# Designing a nanobody against VacJ

The surface this nanobody covers on VacJ, a protein from Pseudomonadota, is made of helices and their adjoining loops. Aspartates and glutamates are scattered across it, among a tryptophan, prolines and aliphatic side chains.

Target sequence: MYEINRSLAIIKPKQQFQEWLATCIDPAPDVTLEELRKDATALLIPEFDDEESALQFVYSNFGALFERELEDWVVDESLWPASRSLKLFKEWFDIEIHSMVTDMVEDDFANMQVPSLSLH

Starting nanobody: EVQLVESGGGLVQPGGSLRLSCTTSTSFSRRMLMGWYRQAPGKQRELVASITSRGSTNYADSMKGRFTISRDNARNTVFLEMNNLTTEDTAVYYCNAELIILAKPVGSYWGQGTQVTVSS

Modelled complex:
């Protein structure tokens, strides 16, 4: 098992995200806010000395992170909130920071770049 | 509203092959598990194969080696390649999409089905 030079951020949906999701998918998914938060997106981020610095890193990337969270469930961008400000991001998501991350797997990561796709 | 449309069914002789296609009305989300099920007369609907958004596949034991599931995200299409067909494979084949969280379905969407008939 290995210590890695990364911290972890968890993007935990709030009530506003769940309410949006219920309006976009018909029939609405049978999912509670508790379930959404239990299987939330985990991000490997750089190591930081304090929580505030780690949060600033996440928030400096909020636009892309917001889009990925929406796309996980709804790929039709016409259904996304039109104004995706940092204020809205904070209203829709809590960010949970974890400083101690251990890799239990001896193999190197298999990495795949997330493609940016243009649909016509 | 998620709509699934199957095609590629028909009449085939024993030992023959068919390729089923399923096209969705919207792009696949990363939370969708896509699958093929079948229902023979007088029998319950059974899983044939499933594929995750990351491409991991699962097959019912009786289909291993004969059937292959694949997906084309750019075309919103899932395929089932069926080889070495026998009369026991005669059934209506259904495309299915499931929204998954914590490894359990929270929404399920079905196509209308396509008939596969294997007879001499």
């Amino acid at each position: 098992m290995y210590e890695i030079n990364r911290s972890l951020a968890i993007i935990k949906p709030k009530q506003q995200f769940q309410e949006w999701l219920a309006t976009c998918i018909d029939p609405a998914p049978d999912v509670t806010l508790e379930e959404l938060r239990k299987d939330a997106t985990a991000l490997l981020i750089p190591e930081f000395d304090d929580e505030e610095s780690a949060l600033q890193f996440v928030y400096s990337n909020f636009g892309a992170l917001f889009e990925r969270e929406l796309e996980d469930w709804v790929v039709d961008e016409s259904l996304w909130p039109a104004s995706r400000s940092l204020k809205l991001f904070k209203e829709w998501f809590d960010i949970e920071i974890h400083s101690m991350v251990t890799d239990m797997v001896e193999d190197d990561f298999a990495n795949m770049q997330v493609p940016s796709l243009s649909l016509h | 509203e998620v709509q699934l449309v199957e095609s590629g069914g028909g009449l085939v002789q024993p030992g023959g092959s068919l390729r089923l296609s399923c096209t969705t009305s919207t792009s696949f989300s990363r939370r969708m598990l896509m699958g093929w099920y079948r229902q023979a007369p007088g029998k319950q609907r059974e899983l044939v194969a499933s594929i995750t958004s990351r491409g991991s596949t699962n097959y019912a034991d009786s289909m291993k080696g004969r059937f292959t599931i694949s997906r084309d995200n750019a075309r919103n299409t899932v395929f089932l390649e069926m080889n070495n067909l026998t009369t026991e494979d005669t059934a209506v084949y259904y495309c299915n999409a499931e929204l998954i969280i914590l490894a359990k379905p929270v929404g399920s969407y079905w196509g209308q089905g396509t008939q596969v008939t294997v007879s001499s």

The structures and binding effects here come from a prediction model, so they are plausible estimates and not measurements. Numbering is sequential along each chain, without an antibody scheme.

The nanobody meets the target through CDR1 (around positions 26–31) and CDR3 (around 99–109). Every change is made to the nanobody and compared with the running best, initially the starting design.

## Step 1: L99F and Y109L

In CDR3, L99 rests on target I25 and W73, while Y109 touches I25 and P27 and hydrogen-bonds to the P27 backbone. What happens when one gains a ring and the other loses one?

Result: Predicted affinity holds steady, and the start remains the running best. F99 keeps the same partners and L109 has no lasting contact, so the tyrosine seems dispensable here, unless the changes offset each other.

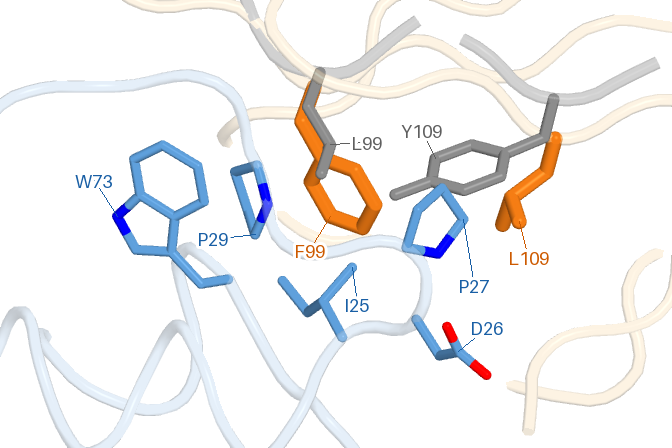
L99F and Y109L near target I25, P27 and W73, with old side chains gray, new ones orange and target residues blue. Here and below, any dashes link polar atoms that lie close in one sampled model; only those that persist from model to model count as bonds in the text.

## Step 2: I101L

I101 sits against target V31, L36, D39 and W73. Does the position of its branch matter?

Result: Predicted affinity is about the same. Leucine keeps those partners and reaches E35, suggesting that either aliphatic shape fits.

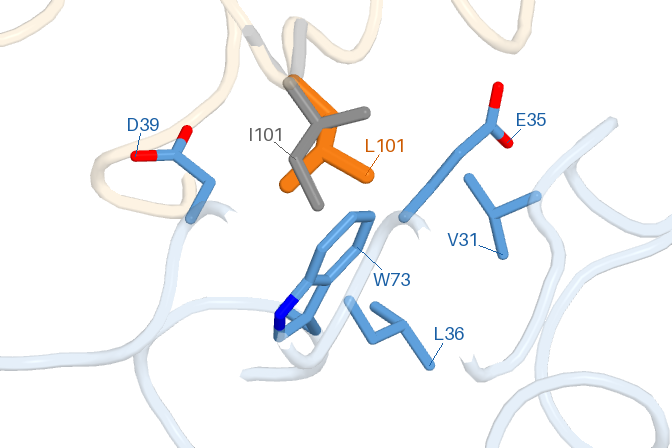
I101L among target V31, E35, L36, D39 and W73.

## Step 3: Y109I

Can isoleucine stand in for the tyrosine lying on target I25 and P27?

Result: The swap leaves predicted stability essentially unchanged. I109 makes no steady contact, so this design appears to depend little on the tyrosine.

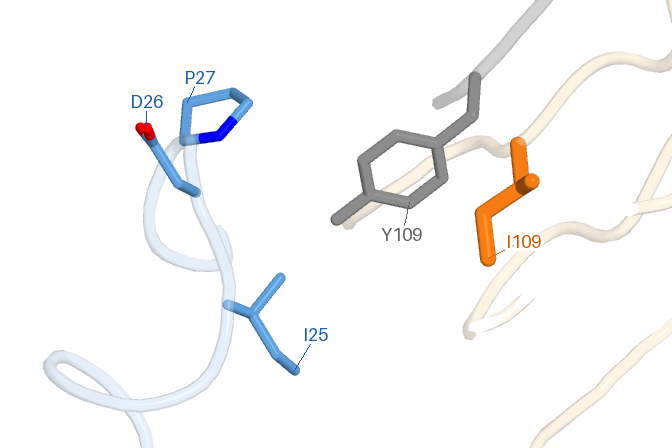
Y109I beside target I25, D26 and P27.

## Step 4: V106I

V106 touches target P29, D30, V31 and W73, and its backbone hydrogen-bonds to that of D30. What does an extra carbon do?

Result: Predicted affinity hardly moves. Isoleucine makes the same contacts, apparently fitting without adding anything useful.

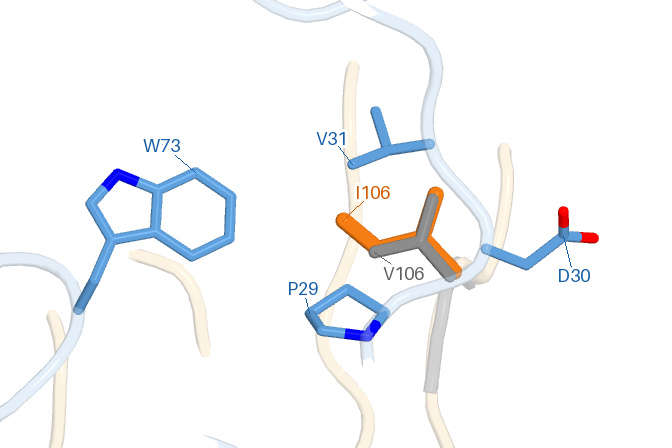
V106I against target P29, D30, V31 and W73.

## Step 5: S27Y and Y109T

S27 in CDR1 touches target V75, and Y109 still lies on I25 and P27. What if CDR1 gains a tyrosine as CDR3 gives one up?

Result: The pair is predicted to destabilize the complex. The binder can no longer be placed reliably, so contacts offer no explanation and neither change can be singled out.

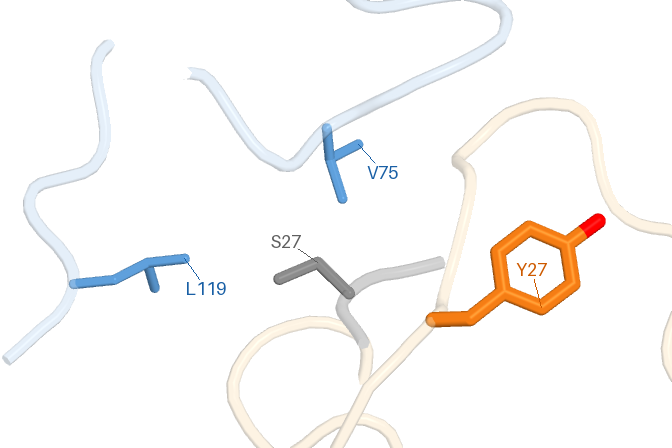
S27Y near target V75 and L119, with the variant overlaid on the earlier pose.

## Step 6: G107V

G107 in CDR3 has no side chain and no lasting target contact. What does valine do there?

Result: Predicted affinity increases greatly, and G107V enters the running best. Valine nestles against target I25, P27 and P29, and binder K104 gains a hydrogen bond to the D30 backbone. Covering this nonpolar patch probably explains the gain, and replacing glycine may also stiffen the loop.

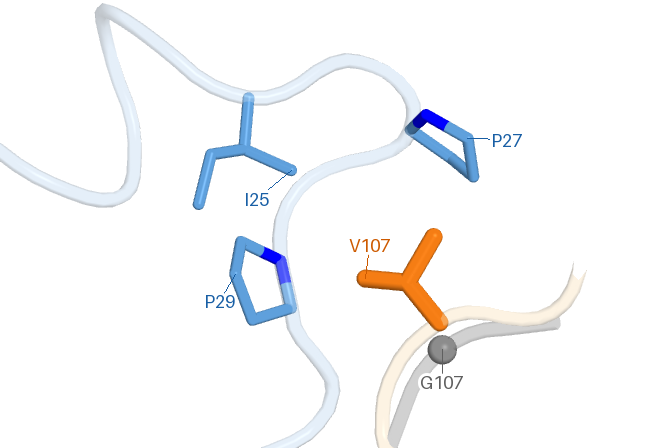
G107V beside target I25, P27 and P29.

## Step 7: S29Y and R31S

S29 and R31 both touch target D72 and W73 and hydrogen-bond to the D72 backbone. R31 also forms a salt bridge and a hydrogen bond with D39. Can the first grow while the second shrinks?

Result: Predicted affinity decreases sharply, and no reliable pose emerges. Crowding at 29 and the missing charge at 31 are both plausible causes.

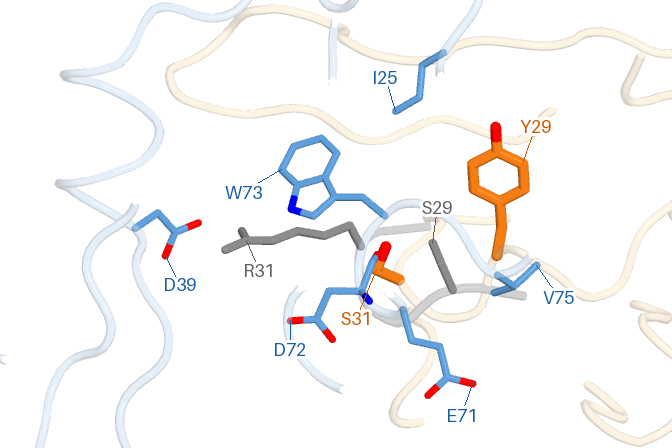
S29Y and R31S near target D39, D72 and W73, with the variant overlaid on the earlier pose.

## Step 8: I101F and Y109N

I101 lies on target V31, L36, D39 and W73, while Y109 now only grazes I25 and D26. How do a ring at 101 and an amide at 109 fare?

Result: Together they are predicted to destabilize the complex strongly. F101 keeps its partners and adds E35, N109 has no steady contact, and binder R31 loses D39 while gaining a salt bridge to D72. The ring may displace R31, though N109 could contribute to the loss.

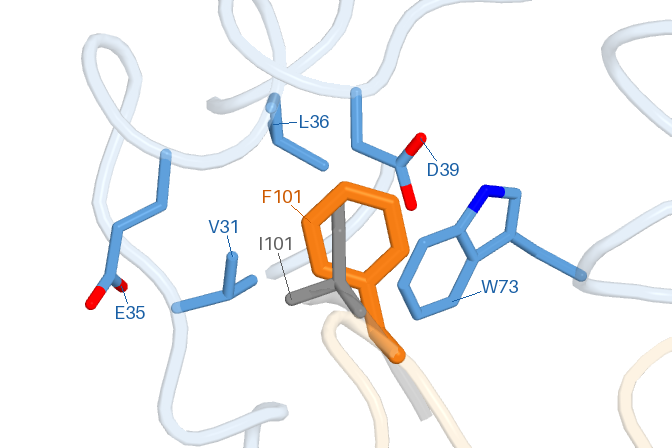
I101F among target V31, E35, L36, D39 and W73.

## Step 9: S29F and L99F

S29 hydrogen-bonds to the target's D72 backbone and touches W73, while L99 contacts I25 and W73. Is there room for phenylalanine at both?

Result: Predicted affinity decreases. F29 lies on E71, D72 and V75 without the hydrogen bond, and F99 retains only W73. L99F was tolerated in step 1, which casts suspicion on S29F without isolating it.

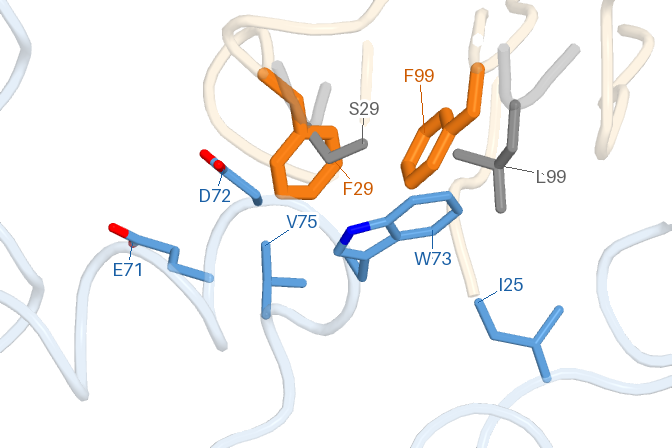
S29F and L99F near target I25, E71, D72, W73 and V75.

## Step 10: T26L and Y109D

T26 in CDR1 rests on target V75, and Y109 brushes I25 and D26. What follows from leucine at one and a negative charge at the other?

Result: A large decrease in affinity is predicted. L26 only skims V75, and D109 holds no contact. Repulsion from target D26 is possible, but the two changes are not separated here.

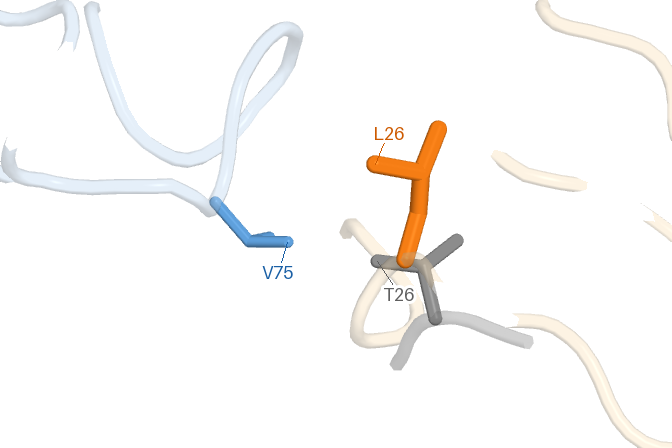
T26L beside target V75.

## Step 11: R30K

R30 forms a salt bridge with target D72 but also sits near the positive R68. Will lysine behave differently?

Result: Predicted affinity stays level, and arginine remains. K30 keeps the salt bridge and adds a backbone hydrogen bond to D72, so either positive side chain seems to serve.

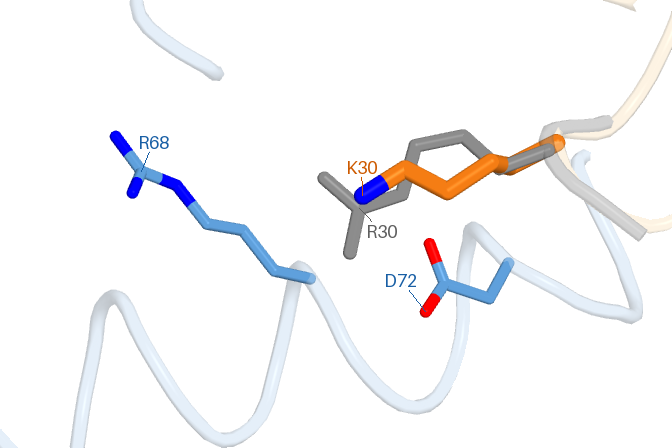
R30K near target R68 and D72.

## Step 12: L99Y and K104R

L99 contacts target I25 and W73. K104, also in CDR3, forms salt bridges with D30 and E35 and hydrogen-bonds to the D30 backbone. What do larger side chains bring?

Result: The pair is predicted to stabilize the complex, and both join the running best. Y99 keeps the leucine's partners, while R104 keeps the E35 bridge and the hydrogen bond but not the D30 bridge. Binder R30 gains a salt bridge to E71 and a backbone bond to D72. The fit may improve overall, but neither change can claim the credit alone.

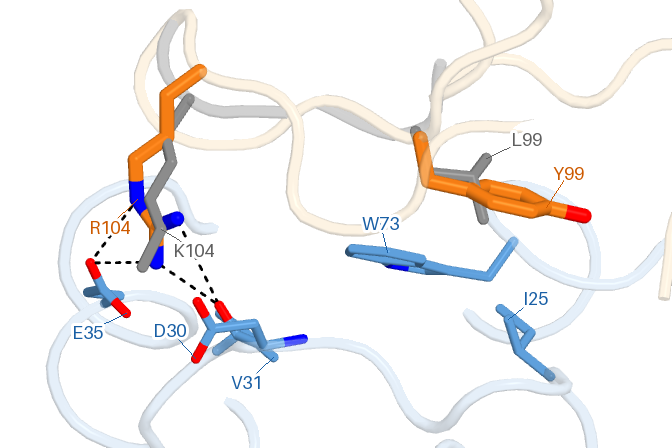
L99Y and K104R near target I25, D30, E35 and W73.

## Step 13: R31F

R31 pairs with target D39, lies against D72 and W73, and bonds to the D72 backbone. Can an aromatic ring do its job?

Result: This change is predicted to destabilize the complex severely. F31 preserves the D72 and W73 contacts but loses D39, and binder R30 loses its bridge to E71. Packing alone seems unable to replace the charge pair.

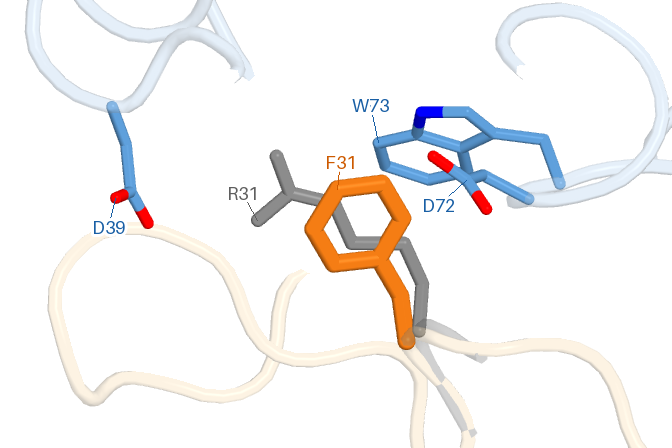
R31F near target D39, D72 and W73.

## Step 14: I101P

I101 spans target V31, L36, D39 and W73. How does compact, rigid proline compare?

Result: Predicted affinity decreases steeply. P101 reaches only V31 and W73, and neighboring binder L102 loses its backbone hydrogen bond to D39. Proline probably underfills the site and distorts the loop.

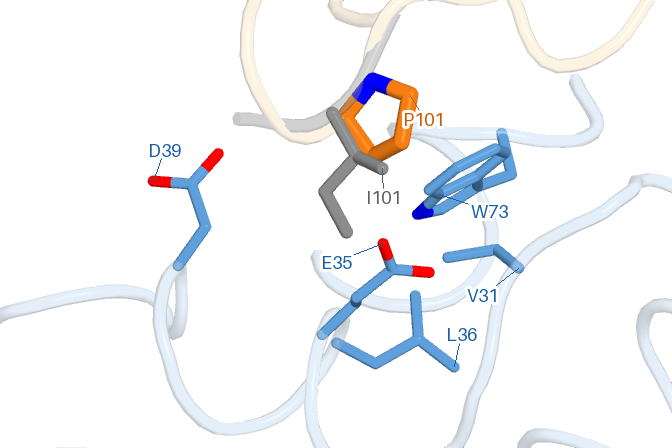
I101P among target V31, E35, L36, D39 and W73.

## Step 15: Y109D

Y109 now lies against target D26 and hydrogen-bonds to its backbone. What does aspartate do on its own?

Result: The complex is predicted to be much less stable. D109 makes no steady contact, and binder V107 slips off P27. Isoleucine also lost contact in step 3 without penalty, albeit in an earlier design, so negative charge near D26 is the likelier cause. It could account for step 10 as well.

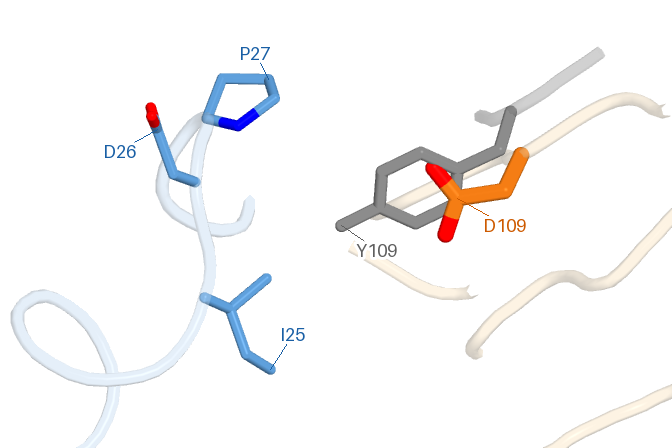
Y109D beside target I25, D26 and P27.

## Step 16: R30N

R30 now forms salt bridges with target E71 and D72 while resting against R68. How does a neutral amide fare?

Result: Predicted affinity decreases. N30 still hydrogen-bonds to D72, but the salt bridges are gone. Given that lysine was tolerated, attraction to these acids seems to outweigh repulsion from R68.

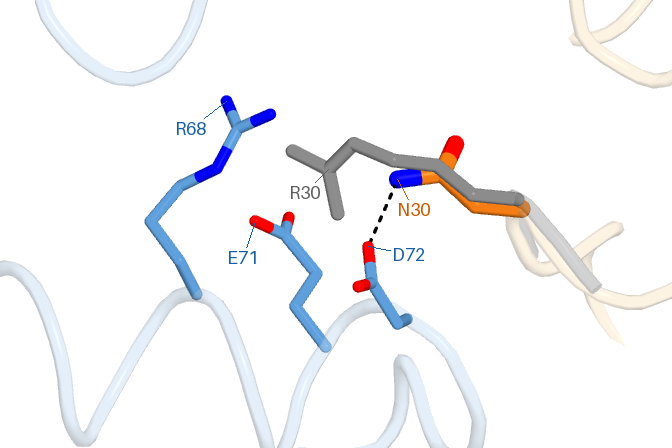
R30N near target R68, E71 and D72.

## Step 17: S29D and I100L

S29 bonds to the target's D72 backbone and touches W73, which I100 in CDR3 only grazes. What do aspartate and leucine do in their places?

Result: The pair is predicted to destabilize the complex greatly. The binder shifts, leaving D29 brushing R68 and L100 brushing D39. Target E71 and D72 may repel the new acid, although a role for I100L cannot be excluded.

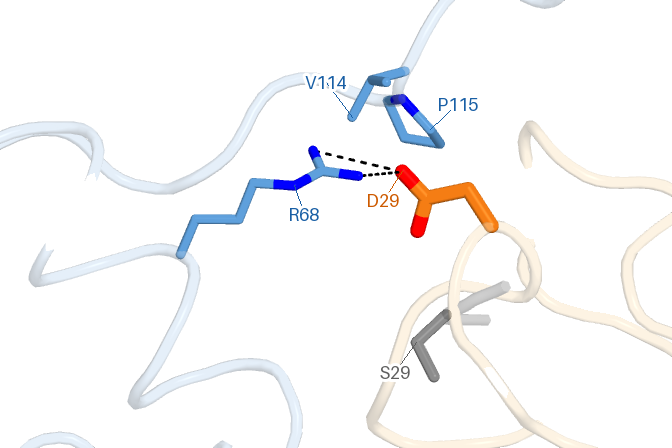
S29D with target R68, V114 and P115, with the old binder overlaid on the new pose.

## Step 18: S29N

Can asparagine, also neutral and polar, replace the serine that touches target W73 and bonds to the D72 backbone?

Result: Predicted affinity decreases. N29 bonds to the W73 backbone instead, and binder R30 loses its E71 bridge and D72 backbone bond. Every variant replacing S29 fares worse, suggesting that serine's small size and particular hydrogen bond suit this spot.

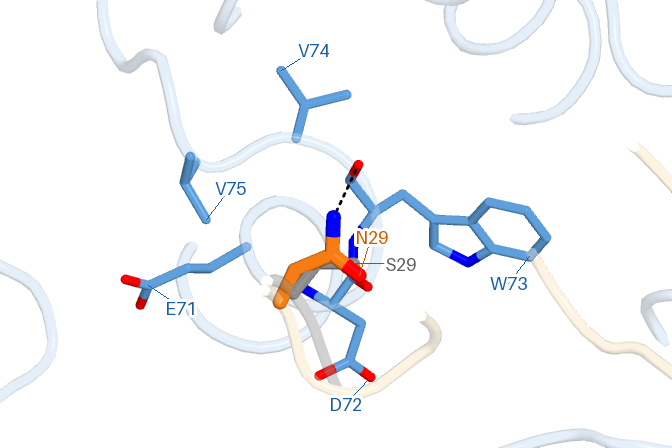
S29N near target E71, D72, W73 and V75.

## The final design

The best design comes from step 12 and carries L99Y, K104R and G107V. Its predicted affinity is far higher than that of the start, and its interface is modelled with confidence.

Final nanobody: EVQLVESGGGLVQPGGSLRLSCTTSTSFSRRMLMGWYRQAPGKQRELVASITSRGSTNYADSMKGRFTISRDNARNTVFLEMNNLTTEDTAVYYCNAEYIILARPVVSYWGQGTQVTVSS

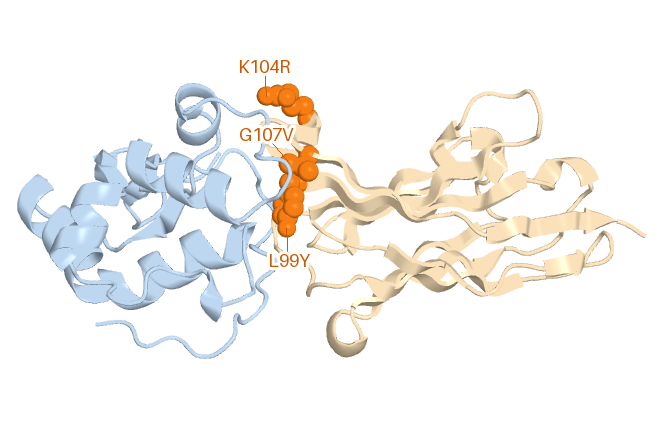
The final complex, with VacJ pale blue, the nanobody pale orange and the side chains that differ from the start as orange spheres.

## What VacJ wants from a binder

The predictions favor nonpolar packing flanked by positive charge. In CDR3, valine at 107 covers the target's P27 and P29 patch and gives the clearest gain. Isoleucine or leucine suits 101, and valine or isoleucine suits 106, both against target V31 and W73. Tyrosine at 99, on I25 and W73, and arginine at 104, facing E35, are favored as a pair.

In CDR1, the predictions favor serine at 29 beside the target's D72 backbone, arginine or lysine at 30 facing D72, and arginine at 31 paired with D39.

They argue against removing either CDR1 charge, enlarging 29, or placing proline at 101 or aspartate at 109. Aromatic rings at 27 and 101 are also suspect, though each is tested only alongside another change.